Biochemist: The binder covers a mostly helical surface of a MarR family transcriptional regulator, with greasy side chains bordered by charged ones.

The target sequence is MKEDSKPYKWPSRTDSLGYMVNWAARLFAREMDEALRPFGLMSGQLPVIFALADGKTRSQRELVNLAAVEQSTMAKTLSRMERDGLIERKPDPNDRRSTTISLSPLMSVRLPEVAAAVAVINARSHTHLSEEEGERLLDLLHWAIKGLAERP

The starting minibinder, our initial template, is MRRLSREERLRRIRRFRRLLERLKREVRRLLEGNPEEQPEVEMFFGSLSFFALGELARYINSDDFEEIMEELERKLYRKVARFRKRMRRSR

Computed backbone of the complex, before any changes:
Amino acid sequence: MKEDSKPYKWPSRTDSLGYMVNWAARLFAREMDEALRPFGLMSGQLPVIFALADGKTRSQRELVNLAAVEQSTMAKTLSRMERDGLIERKPDPNDRRSTTISLSPLMSVRLPEVAAAVAVINARSHTHLSEEEGERLLDLLHWAIKGLAERP
Amino acid sequence: MRRLSREERLRRIRRFRRLLERLKREVRRLLEGNPEEQPEVEMFFGSLSFFALGELARYINSDDFEEIMEELERKLYRKVARFRKRMRRSR
């Protein structure tokens, strides 16, 4: 390791998939948060946005299952989004004790612009990748995630 | 810069929605007897819809809209094909 040429105390990036994935995740979160700020959104809310992007309404239980996050984390995320006017809750017409969650009308109108802003960040991540390399990277990440999600 | 009429804009949006509905049907066929895969399939379609909305937003007013829609359709079907291949391998 060259002392004067090393990035500020960054460990070797090429030796660990886990290290590299976490580093990429932090960079994506930072860049996405900045891009989403004009919309009153945070990168951590994107899984909810993705799950509702097709216009379908869903319960909190469905969103937990879809986003693969803990129930308490989803509850906090949805509460903040509702407070910020990003989602709505309505009584489930088939079960009055349940609610369904949808994007608010304002958020639904803005959704294409939000998606375009996210696409700019994703395009920047491909700057040094061919289209094929980017698709291959996604495929490999899916298999790595599958390996981690399966318990021995 | 030429502004689209409201009717032309709505027509383009309807074409886009029909493309997504066709893709939704294709993706749902992946569940053939495997309902436990439904969360992955639904999240994939949500992500696909989100991606496609971003492309629509960038190009809804383009004079090249027809060519862009054809390219978008090819990209979306490629994403579906790769997802289908992953789902079969994971079984």

Structural biologist: All the structures and shifts in binding we discuss are computed predictions, not experimental observations.

Biochemist: What happens with p.Met43His and p.Ser47Ala in the binder?

Structural biologist: The pair underperforms the template in silico. Met43, in the second helix, rests on target Pro47, Phe50 and Ala51; histidine trades these for Leu66, probably fitting that greasy patch less well. Position 47 only grazes the target either way.

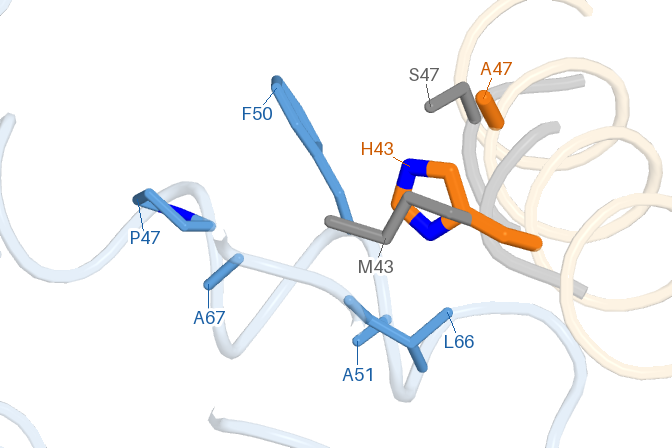
Changes p.Met43His and p.Ser47Ala near target Pro47, Phe50 and Leu66, with old side chains gray, new ones orange and the target blue. Dashes in these pictures mark polar contacts in a single prediction; a bond that most other predictions lack is treated as absent in the text.

Biochemist: And p.Ala57Ile with p.Arg86Ala?

Structural biologist: In silico, this step underperforms badly. Ile57 adds target Ala116 to its Pro112 contact. In the third helix, Arg86 loses its salt bridge to target Asp139, hydrogen bond to His142 and packing against Trp143. Alanine touches only His142 and may be too short.

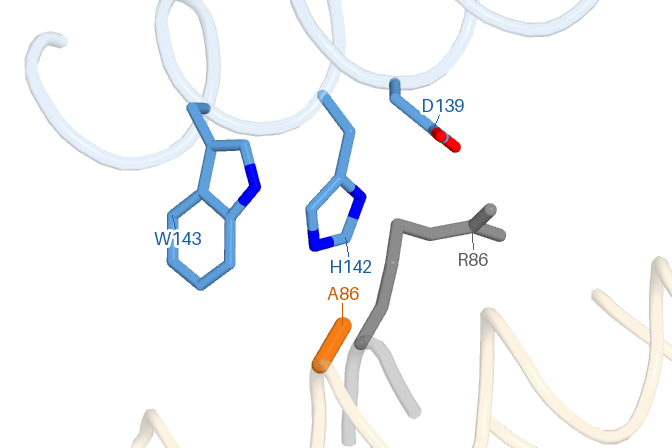
Change p.Arg86Ala beside target Asp139, His142 and Trp143.

Biochemist: What about p.Ser49Arg and p.Arg89Trp?

Structural biologist: They underperform in silico. Arg49 keeps serine's contact with target Asp54 but loses Ala53 and forms no salt bridge. Trp89, in the tail, meets target Trp143 as arginine does, so its ring finds no new partner.

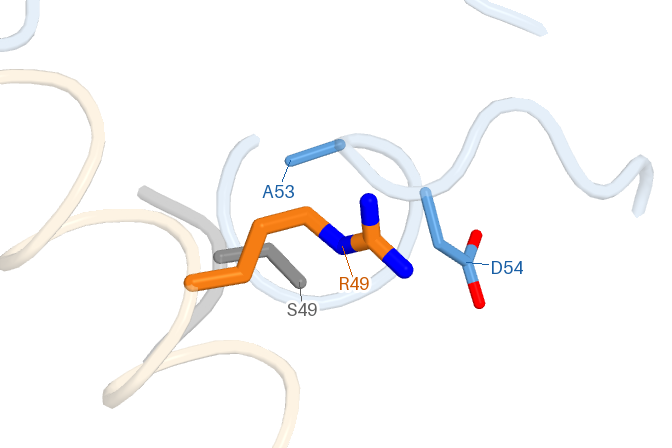
Change p.Ser49Arg beside target Ala53 and Asp54.

Biochemist: How do p.Pro39Ala and p.Ala57Asn fare?

Structural biologist: They roughly match the template in silico, so it stays. Ala39 retains proline's contacts with target Asn65 and Leu66. Asn57 reaches beyond target Pro112 to Glu113 and Ala116, without evident benefit.

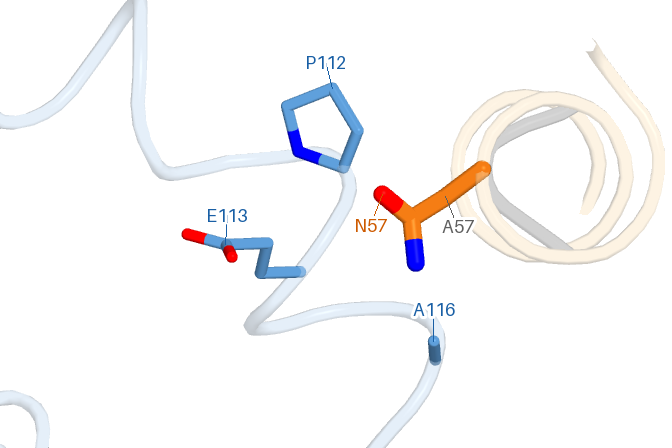
Change p.Ala57Asn beside target Pro112, Glu113 and Ala116.

Biochemist: Take p.Phe50Tyr, p.Arg58Ala and p.Arg86Met.

Structural biologist: That combination underperforms severely in silico, yielding no reliable placement. Binder Phe50 normally nestles among target Ile49, Phe50, Leu111, Val114 and Val118, where a hydroxyl could be costly to bury. But Arg86's polar bonds are also removed, as is the binder arginine at 58 that brushes target Ala116, so the cause is uncertain.

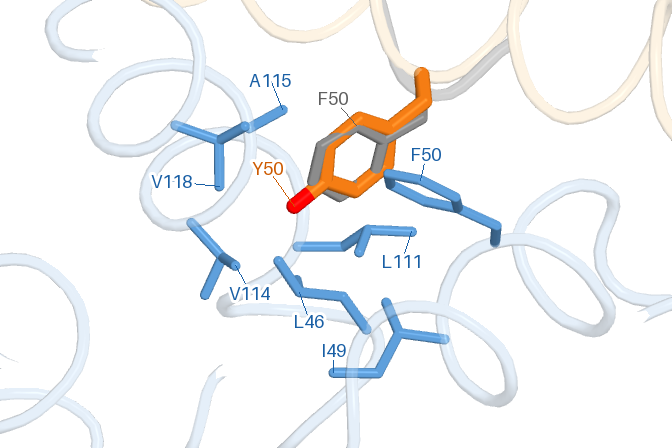
Change p.Phe50Tyr among target Ile49, Phe50, Leu111, Val114 and Val118.

Biochemist: And p.Met43Lys with p.Leu53Lys?

Structural biologist: This underperforms heavily in silico, and the model cannot place the binder convincingly. Both changes put charge on nonpolar contacts: Met43's around target Phe50, and Leu53's with target Leu111 and Pro112. This step cannot separate their effects.

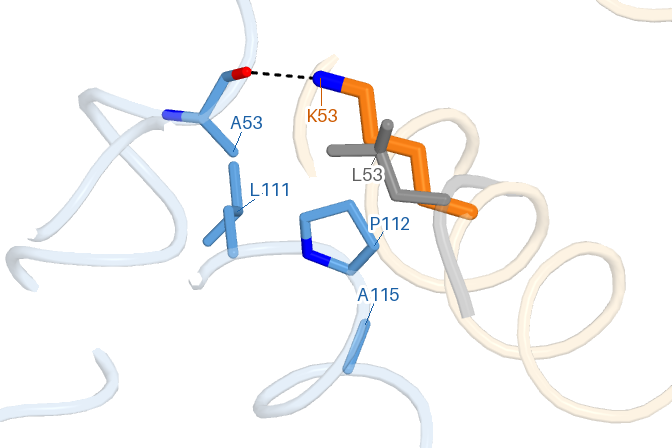
Change p.Leu53Lys near target Leu111 and Pro112.

Biochemist: What do p.Arg78Gln and p.Arg86Lys do?

Structural biologist: In silico they underperform. Position 78 still just skims target Glu131. Lys86 preserves the salt bridge to target Asp139 but loses the His142 hydrogen bond and Trp143 contact, suggesting that charge alone is insufficient. Binder Arg82 also loses its hydrogen bond to target Glu135's backbone.

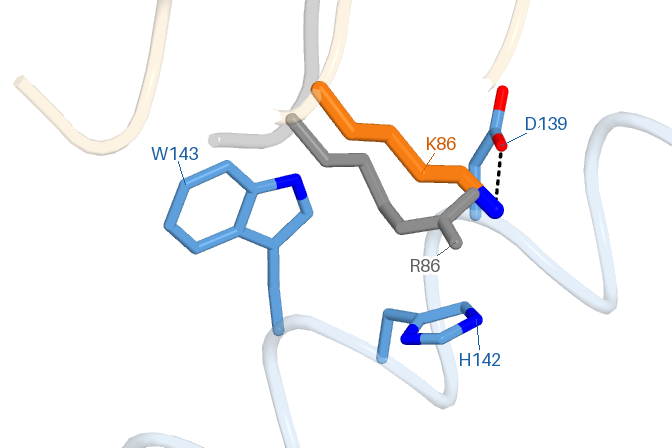
Change p.Arg86Lys beside target Asp139, His142 and Trp143.

Biochemist: How about p.Phe50Trp and p.Arg82Phe?

Structural biologist: The design underperforms in silico. Trp50 remains in the hydrophobic pocket, gaining target Leu46 and losing Leu111, while the binder shifts position. Phe82 gives up arginine's salt bridge and hydrogen bond to target Glu135 and finds no lasting partner. Either change could be responsible.

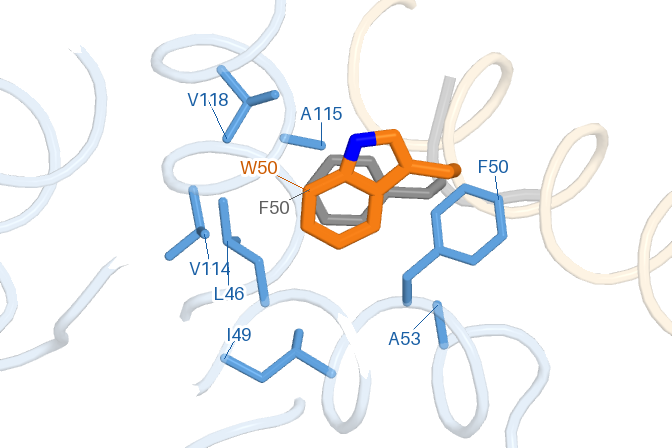
Change p.Phe50Trp among target Leu46, Ile49, Phe50, Val114 and Val118.

Biochemist: And p.Leu31Ala with p.Ser47Met?

Structural biologist: Together they outperform in silico and become the template. Position 31, in the first helix, has no stable target contact before or after. Met47 settles against target Phe50, which serine only grazes; a long nonpolar chain against an aromatic ring is the likelier explanation.

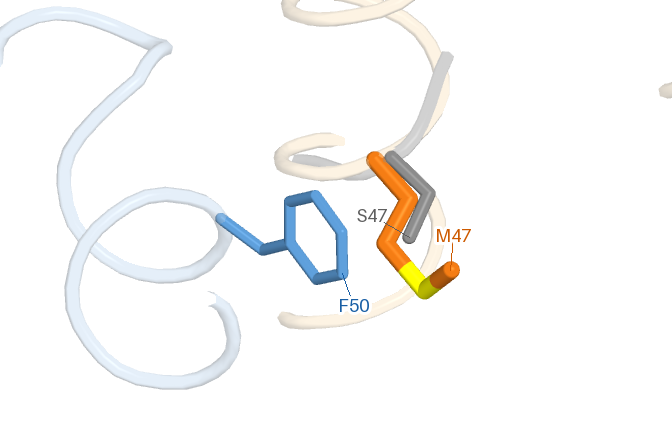
Change p.Ser47Met beside target Phe50.

Biochemist: What comes of p.Leu53Lys and p.Ala57Tyr?

Structural biologist: This step outperforms in silico, and both changes are kept. Lys53 loses target Leu111, retains Pro112 and hydrogen-bonds to the backbone of target Ala53. Tyr57 spreads beyond target Pro112 to Glu113 and Ala116, perhaps covering them better than asparagine can. Since Lys53 is tolerated here, Lys43 becomes the likelier culprit in their earlier pairing.

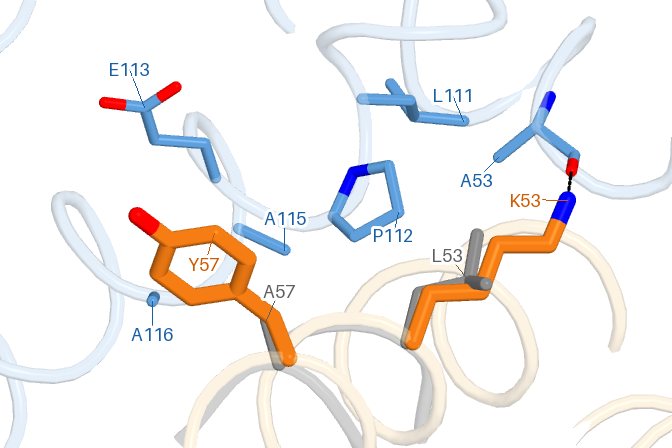
Changes p.Leu53Lys and p.Ala57Tyr near target Ala53, Pro112, Glu113 and Ala116.

Biochemist: Consider p.Pro39Phe, p.Met43Leu and p.Tyr57Asn.

Structural biologist: The trio underperforms by a wide margin in silico. Phe39 keeps proline's partners, target Asn65 and Leu66. Leu43 merely brushes target Phe50 and Leu66, losing methionine's broad contact, and Asn57 retains only target Pro112. Thinner packing at both sites probably contributes.

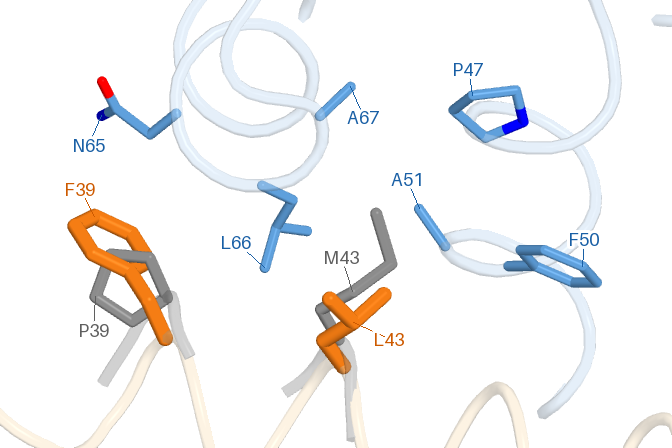
Changes p.Met43Leu and p.Pro39Phe near target Pro47, Phe50, Asn65 and Leu66.

Biochemist: What about p.Arg28Glu, p.Ser49Ile and p.Arg86Leu?

Structural biologist: These outperform in silico, making a new template. Glu28 has no lasting target contact: arginine's salt bridge to target Asp54 goes, but so does its likely repulsion from target Lys56 and Arg58. Ile49 adds target Ala53 to its Asp54 contact. Leu86 stays against target His142 and Trp143, so the lost Asp139 salt bridge appears dispensable here. No single change can claim the gain.

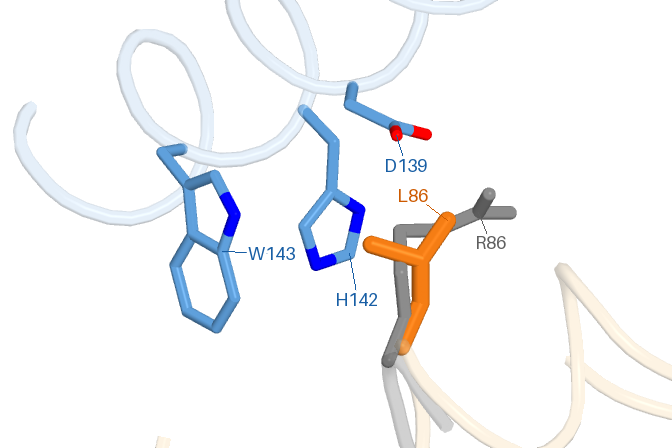
Change p.Arg86Leu beside target Asp139, His142 and Trp143.

Biochemist: And p.Glu42Met, p.Lys53Tyr and p.Tyr57Glu?

Structural biologist: In silico, the result underperforms. Met42 forfeits glutamate's salt bridge to target Arg58. Tyr53 adds target Leu111 to its Pro112 contact. Glu57 keeps tyrosine's partners but places negative charge near target Glu113. The poorer charge matching may outweigh the added packing.

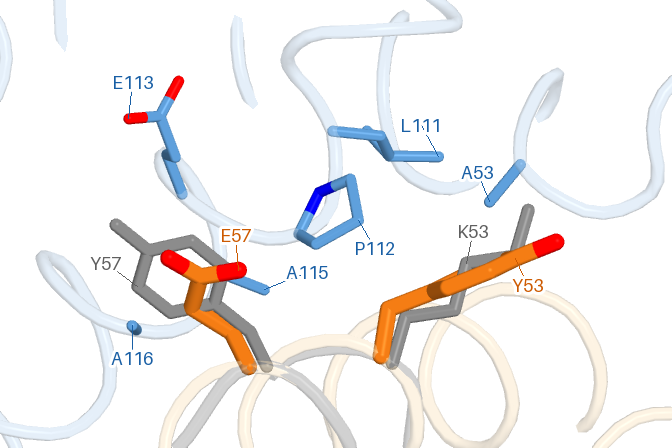
Changes p.Tyr57Glu and p.Lys53Tyr near target Leu111, Pro112, Glu113 and Ala116.

Biochemist: How do p.Met47Ser, p.Ile49Ser and p.Lys53Ala compare?

Structural biologist: They underperform the template in silico. Ser49 loses target Ala53 and hardly reaches Asp54. Ser47 and binder Ala53 still meet target Phe50 and Pro112, respectively, though smaller side chains presumably bury less surface.

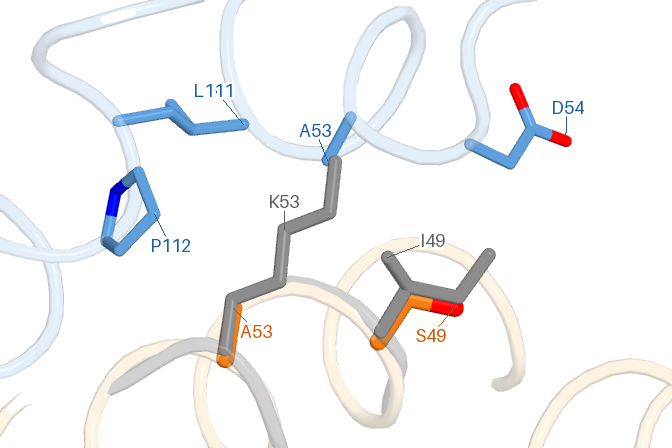
Changes p.Lys53Ala and p.Ile49Ser near target Ala53, Asp54 and Pro112.

Biochemist: Take p.Met43Leu with p.Arg82Glu.

Structural biologist: In silico the pair underperforms drastically, with no dependable binding arrangement. Branched leucine may not follow methionine's path across target Pro47, Phe50, Ala51 and Leu66. Glu82 would face repulsion from target Glu135 and Asp139, both partners of the arginine it replaces.

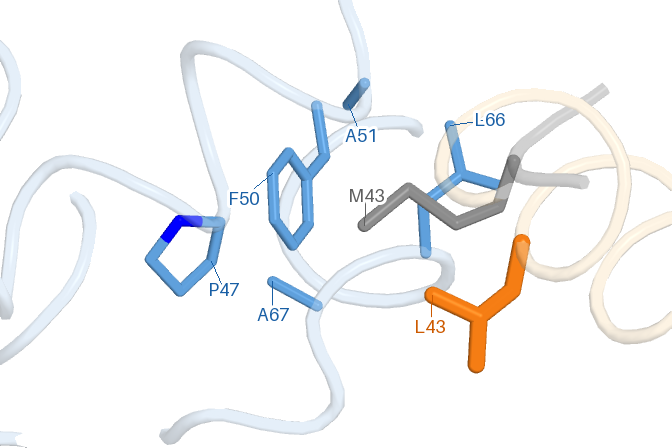
Change p.Met43Leu near target Pro47, Phe50, Ala51 and Leu66.

Biochemist: And p.Glu40Phe, p.Ile49Tyr and p.Tyr57Ala?

Structural biologist: This step underperforms sharply in silico. Phe40 loses glutamate's faint contact with target His142, while Tyr49 keeps isoleucine's partners, target Ala53 and Asp54. Ala57 retreats from target Glu113 and Ala116 to Pro112 alone. That may contribute, though the contacts hardly explain so large a drop.

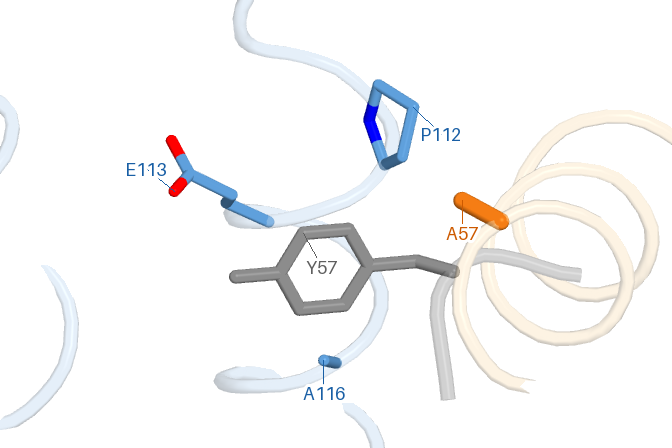
Change p.Tyr57Ala beside target Pro112, Glu113 and Ala116.

Biochemist: What of p.Arg3Lys and p.Leu56Met?

Structural biologist: They run about level with the template in silico and are not kept. Both are conservative, and neither position, in the opening loop or second helix, holds a target contact before or after.

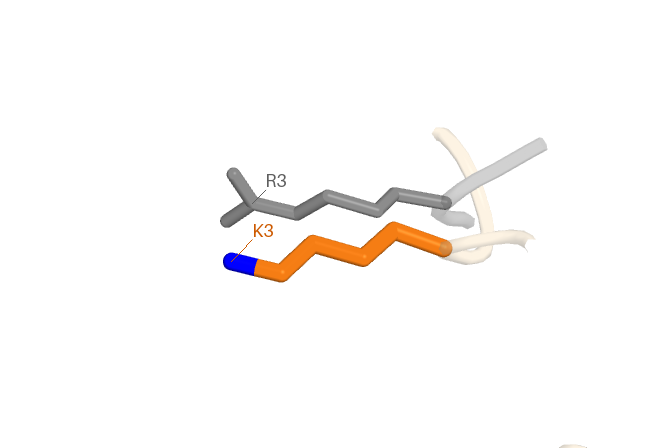
Change p.Arg3Lys, with no target residue close enough to draw.

Biochemist: Which design comes out best overall?

Structural biologist: The template carrying p.Arg28Glu, p.Leu31Ala, p.Ser47Met, p.Ser49Ile, p.Leu53Lys, p.Ala57Tyr and p.Arg86Leu. It far outperforms the start in silico, with a confidently predicted interface.

Its sequence is MRRLSREERLRRIRRFRRLLERLKREVERLAEGNPEEQPEVEMFFGMLIFFAKGELYRYINSDDFEEIMEELERKLYRKVARFRKLMRRSR

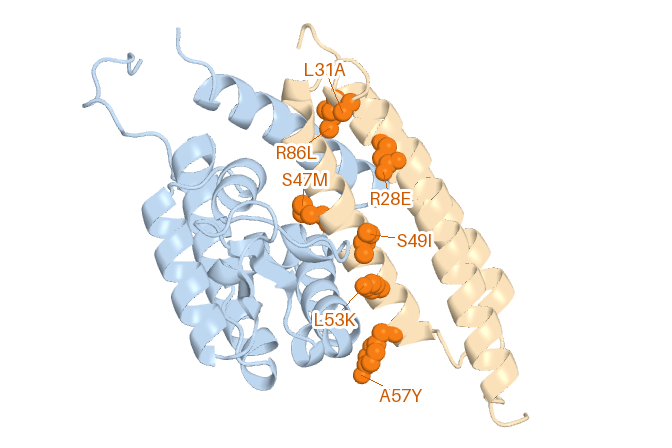
The final complex, with the target pale blue, the binder pale orange and side chains differing from the start as orange spheres.

Biochemist: So what does this target want from a binder?

Structural biologist: The predictions favor a nonpolar face on the second helix: Phe50 in the pocket by target Val114 and Val118, Met43 and Met47 against target Phe50, and Ile49 against target Ala53. Around it, they favor Lys53 and a broad ring, Tyr57, over target Pro112, plus Leu86 on target His142 and Trp143. Charges pair at the edges: binder Glu42 with target Arg58, and binder Arg78 and Arg82 with target Glu135 and Asp139.

Because the changes come in groups, individual preferences remain inferences. Still, the predictions argue against replacing binder Met43, Phe50 or Arg82, shrinking positions 49 and 57, or putting acidic side chains beside target Glu113, Glu135 and Asp139.